# Substitutions in a minibinder against a Paenibacillus DUF4145 domain-containing protein

Target, a DUF4145 domain-containing protein from Paenibacillus: MWISKANLNLNDLIDKQYLLYSALSRIYSCYDKISRYLANHYPEYSDIKYFQDFEKISTKSSMVNIIKEVLNDKQYKLLNELRNDIYHNLRAGALHGDEGLKYYNNYLFIIVFENTKKIFDLIEYLSIKSNHKVGRNEPCPCGSRLKYKKCCG

Starting binder: QEEDIETKEDELLTLFYEVLRDLEKHIARDLVSDESDENRDDRMDKLIKKLLRLKRQFKRFWEELEKYIKENEEEIKKAFKKPKKDDDKD

The predicted pose of the binder on its target:
């Protein structure tokens, strides 16, 4: 079997886990930098310091709804839990030997992968929003067939 | 065969980490910067192109990781059972 045939160096598994925790830390930094961008460029978000602060925003907007969907997602919540208790989670994997370390590395891969997709989706949304401006005389995107200035403008 | 999969996963993990590091730097520089809006649009376009390349590599990485977990599921379950005491002898 794969594990029994591999002369796995425990240091190699720990090196992989360190790289995965480093990736996790960078993902969390990306979320906070996105929130910093929003606070700098949208006055209604100027009080936001951290990505999780968007839970406190009661404003109804598509941007806030998208961010709250991320905040409530299982993979984001797992990322946040891992950040808050890295020492405990690292020791738990190491206590189970090589097979335990592999399990935690695979677990970390999934969390890192899923949150990276969420970061990509957030940035793509921000790119579309910043590049799309509705002219006052253009048809309103709500589908009313009224000019934007007379409907949602 | 198993060595090929592990080596490929190590290469993908290293590439993924490097792209993520670059993404963090570009987010900090391109999205938080006080530079003009004209330069911001160009930097956002470059960031989007990098994201699209990573998404294609990320998809292959994800598929290989799911395959690895599925193929090793029984061994992963065994890792959380009590180890043999004979393995602890000096």
């Amino acid at each position: 079997m794969w594990i029994s045939k591999a002369n796995l160096n425990l240091n190699d598994l720990i090196d992989k886990q360190y790289l995965l925790y480093s990736a996790l830390s960078r993902i969390y930094s990306c979320y906070d930098k996105i929130s910093r961008y929003l606070a700098n460029h949208y006055p209604e978000y100027s009080d936001i310091k951290y990505f999780q602060d968007f839970e406190k925003i009661s404003t109804k907007s598509s941007m806030v709804n998208i961010i709250k969907e991320v905040l409530n997602d299982k993979q984001y919540k797992l990322l946040n839990e891992l950040r808050n208790d890295i020492y405990h989670n690292l020791r738990a994997g190491a206590l189970h030997g090589d097979e335990g370390l592999k399990y935690y590395n695979n677990y970390l891969f999934i969390i890192v992968f899923e949150n990276t997709k969420k970061i990509f989706d957030l940035i793509e949304y921000l790119s579309i929003k910043s590049n799309h401006k509705v002219g006052r005389n253009e048809p309103c995107p709500c589908g009313s067939r009224l000019k934007y200035k007379k409907c949602c403008g | 065969q198993e060595e090929d999969i592990e080596t490929k996963e190590d290469e993908l993990l290293t590439l993924f980490y490097e792209v993520l590091r670059d993404l963090e730097k570009h987010i900090a520089r391109d999205l938080v910067s006080d530079e003009s809006d004209e330069n911001r649009d160009d930097r956002m376009d470059k960031l989007i192109k990098k994201l699209l390349r990573l998404k294609r590599q990320f998809k292959r990485f994800w598929e290989e990781l799911e395959k690895y977990i599925k193929e090793n599921e029984e061994e992963i379950k065994k890792a959380f059972k009590k180890p043999k005491k004979d393995d602890d002898k000096d």

All structures here are computed models, and the binding outcomes drawn from them are predictions, not measurements.

## Contacts around target F109 to I123

The first variant changes the binder from L to D at position 51 and A to S at position 79. In the starting design, the initial reference, L51 lies against target F120 and I123, while A79 has no steady contact. The pair is predicted to be harmful, and the binder cannot be placed reliably. A charge facing hydrophobic residues is a plausible cause.

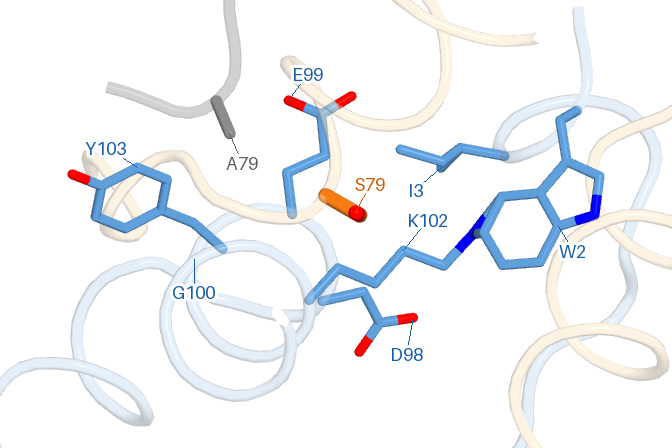
A to S at position 79, overlaid on the earlier pose near target E99 and Y103, with the old side chain gray, the new one orange and the target blue. These views use one predicted model apiece and draw its polar contacts as dashes; only those that persist from model to model count as bonds in the text.

Next come F to L at position 16, which touches target V112 and T116, and M to I at position 44, which touches target S127. This variant is predicted to be helpful and becomes the reference. L16 adds target F109 and F113, binder V19 reaches target F120, and I44 has no steady partner. The smaller leucine may let helix 1 sit closer, though neither substitution is tested alone.

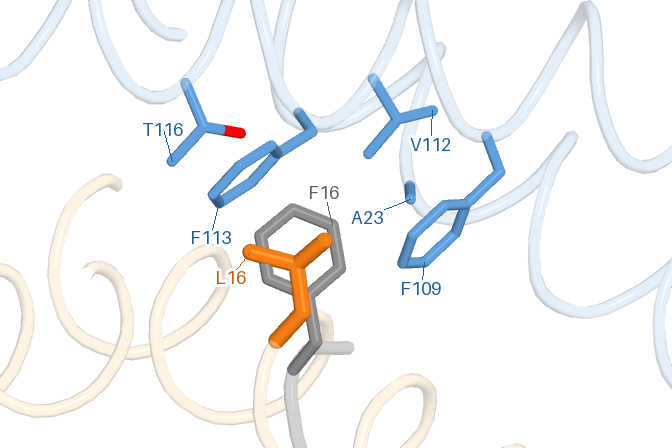
F to L at position 16, with target F109, V112, F113 and T116.

## Helix 1 near target R26 and the binder's tail

A variant combines R to H at position 21, F to M at position 61 and K to F at position 81. R21 rests against target R26, F61 has no steady contact, and K81 grazes target A92. The set is predicted to be very harmful. No dependable complex emerges, and these few contacts do not explain why.

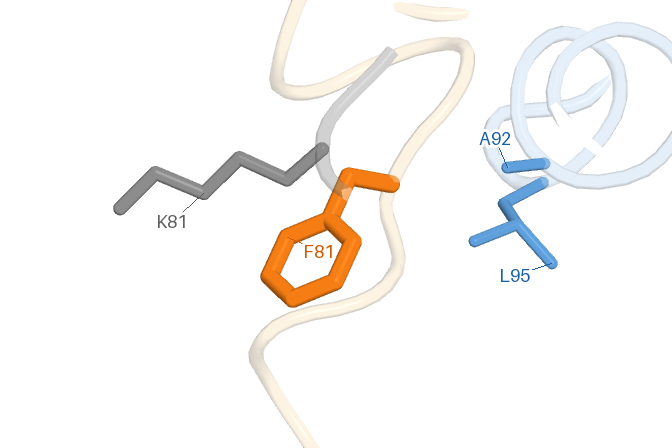
K to F at position 81, overlaid on the earlier pose beside target A92 and L95.

The next substitutions are Y to F at position 17, F to I at position 80 and K to M at position 82. Y17 touches target L19, S22 and A23 and hydrogen-bonds to R26. F80 meets target Y104 and Y107, and K82 brushes target N89. Together they are predicted to be harmful, leaving the pose uncertain. Phenylalanine lacks the hydroxyl that could bond to R26.

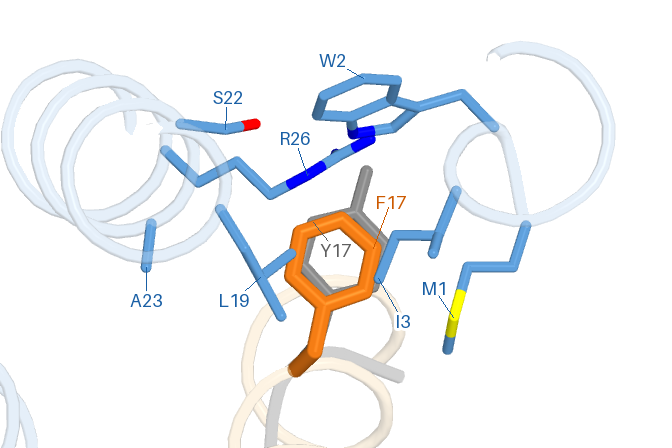
Y to F at position 17, with target L19, S22, A23 and R26.

F to I at position 80 and K to M at position 82 are then tried with Y17 intact. These too are predicted to be harmful. I80 keeps only target Y107, suggesting poorer packing, and M82 has no steady partner. A pose is retained, which points to the missing hydroxyl as the source of the previous variant's uncertainty.

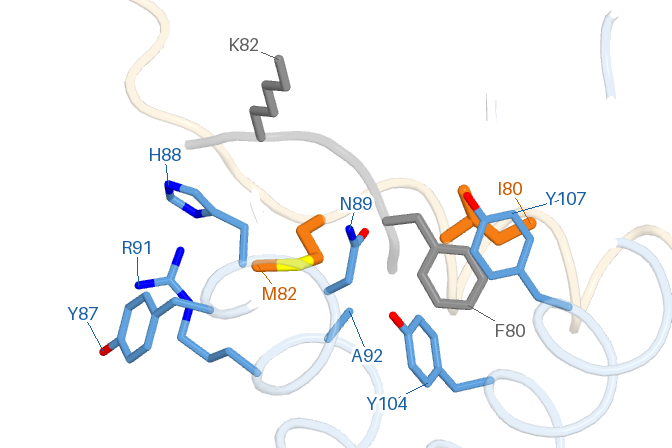
F to I at position 80 and K to M at position 82, with target N89, Y104 and Y107.

## The middle and end of helix 1

L to K at position 23 comes with N to Q at position 72 and E to I at position 73. L23 sits among target C30, I119 and F120, whereas N72 and E73 only skim target Y103 and K74. The combination is predicted to be strongly harmful. The binder has no reliable position, probably because lysine brings charge into a nonpolar site.

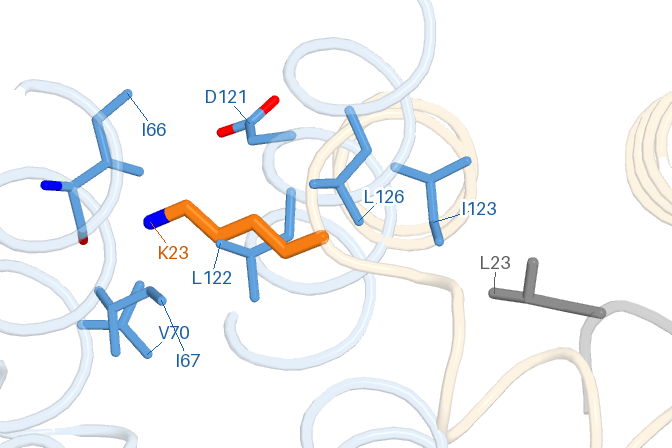
L to K at position 23, overlaid on the earlier pose near target L122, I123 and L126.

Another variant makes Y to K at position 17, R to Q at position 21 and D to N at position 41. Y17 and R21 both meet target R26, and D41 has no steady contact. It is predicted to be very harmful, with no trustworthy pose. Lysine removes the ring and may repel R26.

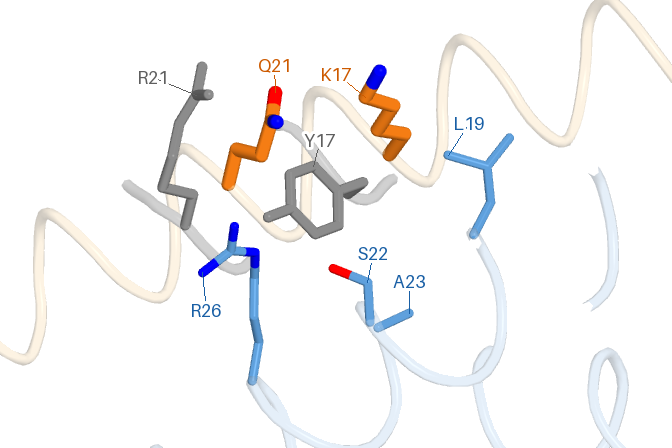
Y to K at position 17 and R to Q at position 21, with target L19, S22, A23 and R26.

L to A at position 31 is joined by L to K at position 52 and F to L at position 61. L31 touches target K33, R36 and Y37, L52 touches target P141 and C152, and F61 lacks a steady partner. The result is predicted to be harmful. The binder shifts, and A31 keeps R36 and gains a backbone hydrogen bond to target N40, while K52 only grazes target E124. Lost packing, including binder L16 against target F109, may outweigh the new bond.

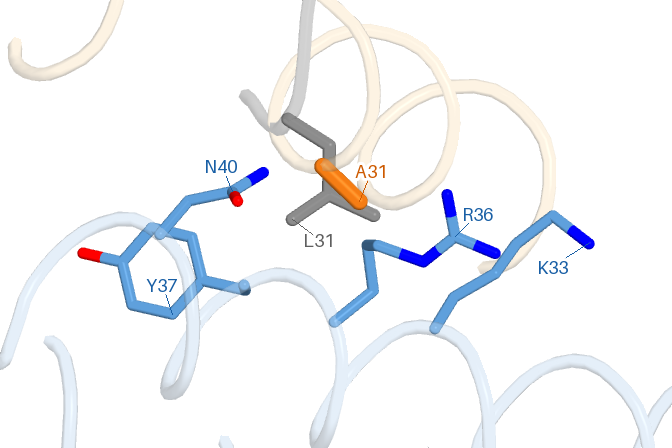
L to A at position 31, with target K33, R36, Y37 and N40.

The following variant has R to Q at position 21, L to I at position 23 and L to T at position 51. R21 contacts target R26, both leucines contact target F120, and L23 also meets C30 and I119. This is predicted to be harmful, and placement becomes unreliable. Side chains that branch near the backbone may fit poorly around F120.

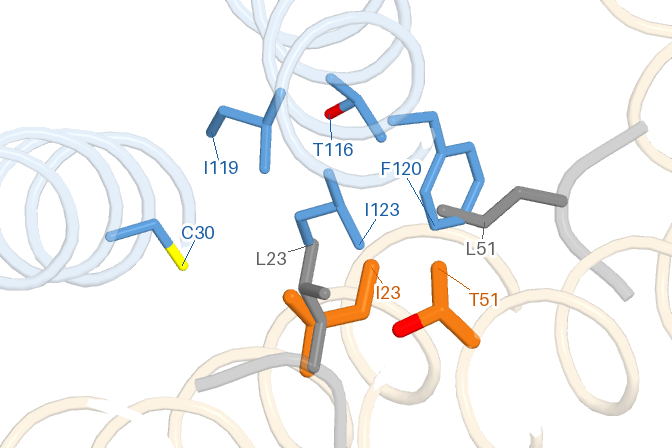
L to I at position 23 and L to T at position 51, with target C30, I119, F120 and I123.

E to D at position 24, L to I at position 31 and L to K at position 65 follow. E24 forms a salt bridge with target R26 and a hydrogen bond with S29. L31 meets target K33, R36 and Y37, and L65 meets target F109. The set is predicted to be harmful, though with some doubt. D24 keeps both bonds and adds a salt bridge to K33, and K65 bonds to target N106. However, I31 loses R36 and binder Y17 loses its bond to R26, which may offset the gains.

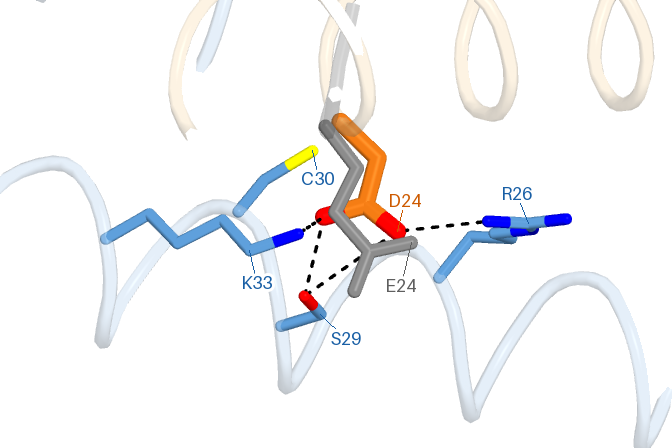
E to D at position 24, with target R26, S29, C30 and K33.

A further variant carries E to A at position 24, L to K at position 51 and W to Y at position 62. The original residues engage target R26, S29 and C30, target F120, and target F113 and E114, respectively. The change is predicted to be severely harmful, and no pose is dependable. Losing the salt bridge and placing charge beside F120 could both contribute.

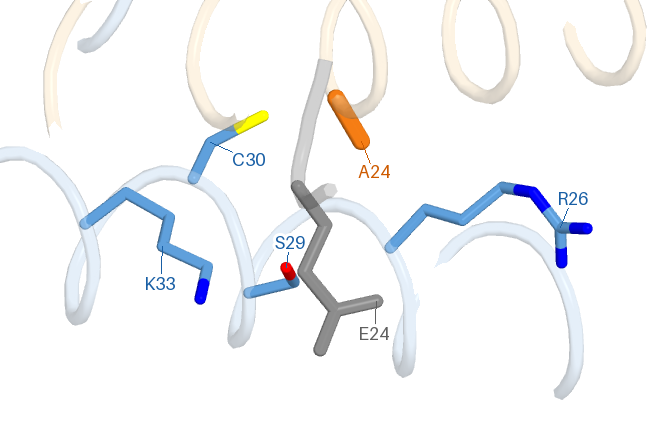
E to A at position 24, with target R26, S29, C30 and K33.

## Helix 1 along target K16 to R26 and F109 to T116

L to F at position 16 restores the starting residue, alongside A to D at position 79. L16 contacts target F109, V112, F113 and T116, and A79 lightly touches target A92, G93 and H96. The pair is predicted to be harmful. The binder moves, F16 merely brushes F113, and D79 has no steady contact, consistent with leucine fitting better at 16.

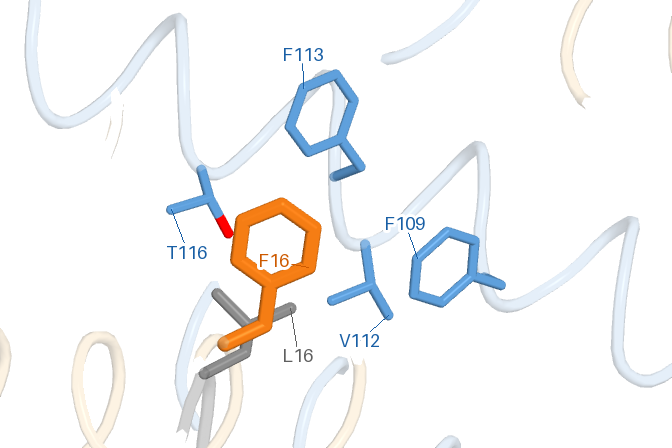
L to F at position 16, with target F109, V112, F113 and T116.

E to D at position 6 and E to D at position 9 alter residues without steady contacts, while Y to R at position 17 replaces the ring bonded to target R26. This variant is predicted to be very harmful. Its pose is unresolved, and repulsion from R26 is again a possible reason.

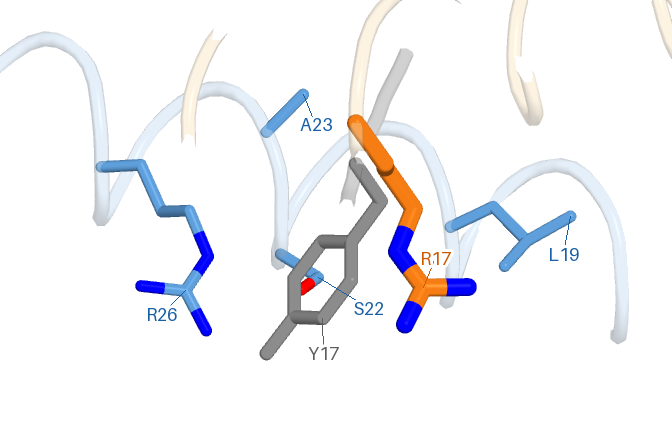
Y to R at position 17, with target L19, S22, A23 and R26.

L to I at position 13, L to A at position 31 and W to G at position 62 are made together. L13 touches target K16, L19, L20 and F109, L31 touches target K33, R36 and Y37, and W62 touches target F113 and E114. They are predicted to be harmful, with no reliable complex. Glycine is a likely culprit, since it removes a large ring and tends to destabilize helices.

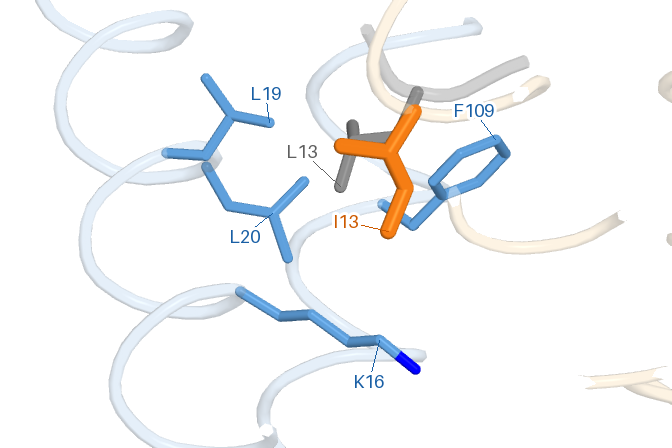
L to I at position 13, with target K16, L19, L20 and F109.

Next are L to Q at position 20, A to D at position 28 and L to Y at position 51. L20 lies against target A23, R26 and I27, A28 against target K33, and L51 against target F120. The trio is predicted to be harmful. Placement is uncertain, perhaps because glutamine is too polar for its site or tyrosine too bulky.

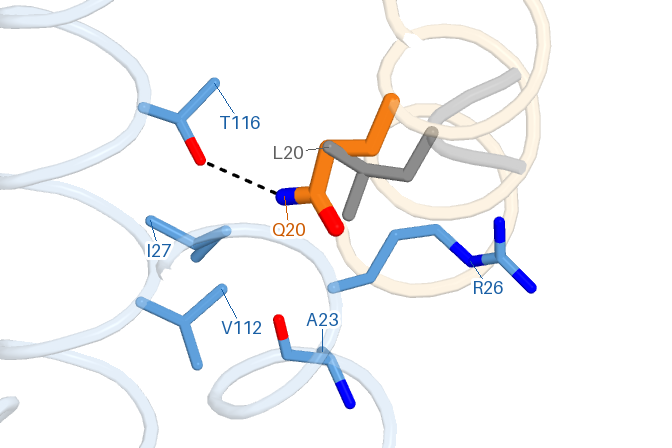
L to Q at position 20, with target A23, R26 and I27.

## The two ends of helix 1 and the adjoining helix 2

D to L at position 30 accompanies L to A at position 31 and F to I at position 61. Only L31 has steady contacts, with target K33, R36 and Y37. This variant is predicted to be very helpful and becomes the reference. In a shifted pose, L30 takes over Y37, while A31 touches K33 and R36 and bonds through its backbone to target N40. Binder F58 gains target T116 and P83 gains target Y103, although L16, L51 and I69 lose contacts and I61 makes no steady one. Alanine at 31 also appears in unfavorable variants, so it may depend on L30 covering Y37.

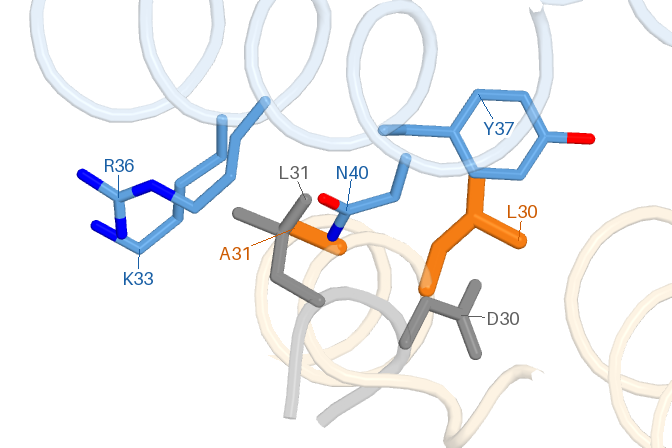
D to L at position 30 and L to A at position 31, with target K33, R36, Y37 and N40.

E to P at position 3, R to H at position 21 and F to L at position 58 come next. E3 grazes target K5, R21 meets target R26, and F58 spans target F113, T116, K117 and F120. The outcome is predicted to be strongly harmful. The pose shifts, P3 has no steady partner, and H21 hydrogen-bonds to R26, but L58 retains only faint contact with F120. Loss of the ring's broad coverage is the likeliest cause.

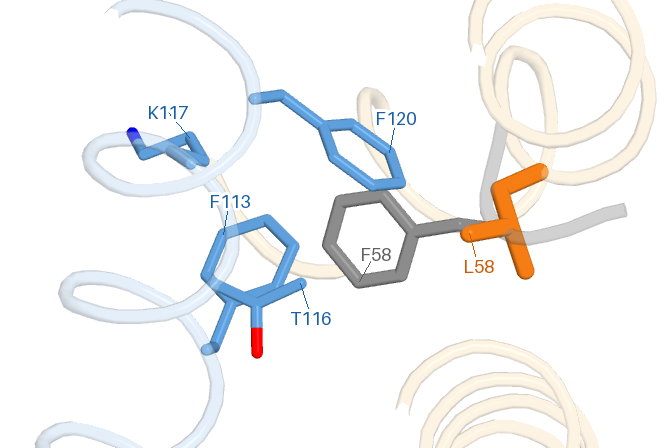
F to L at position 58, with target F113, T116, K117 and F120.

E to Q at position 6, L to I at position 13 and L to W at position 65 are then combined. E6 has no steady contact, L13 meets target K16, L19, L20 and F109, and L65 meets target F109 and F113. The variant is predicted to be helpful and becomes the reference. Q6 hydrogen-bonds to target K16 and N106, I13 keeps its hydrophobic partners, and W65 adds target I110. Binder E9 reaches target N106 and F109, while L16 loses F109. The new bonds and larger ring may share the credit.

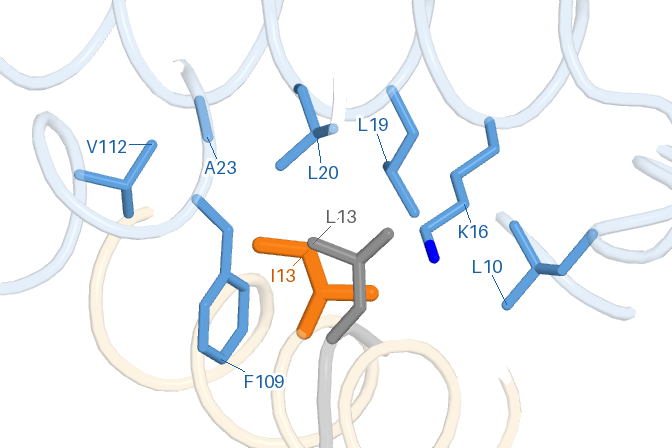
L to I at position 13, with target K16, L19, L20 and F109.

## What the predictions favor

That last reference is the best design overall and is predicted to bind far better than the start: QEEDIQTKEDELITLLYEVLRDLEKHIARLAVSDESDENRDDRIDKLIKKLLRLKRQFKRIWEEWEKYIKENEEEIKKAFKKPKKDDDKD

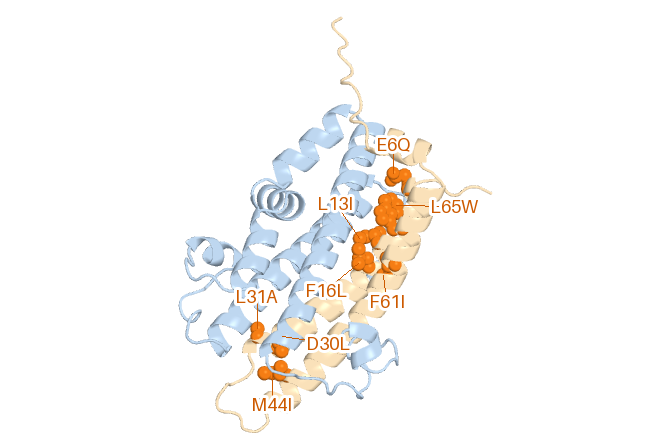
The final complex, with the target pale blue, the binder pale orange and side chains that differ from the start as orange spheres.

The predictions favor hydrophobic coverage of the target surface from F109 to I123. The binder supplies it with aliphatic I13, L16, L20, L23, I27 and L51 and aromatic F58, W62 and W65. Leucine appears to suit position 16 better than phenylalanine, whereas position 58 seems to need the ring.

Polar partners border this core. Binder Y17 and acidic E24 engage target R26, while Q6, E9 and D10 engage target K16. At the end of helix 1, hydrophobic L30 beside small A31 is favored against target Y37 and N40.

Most substitutions are tested in groups, so individual assignments remain inferences. With that limit, the predictions argue against charged or polar residues at binder positions 20, 23 and 51, replacing Y17, removing the acid at 24, and shrinking the rings at 58 and 62.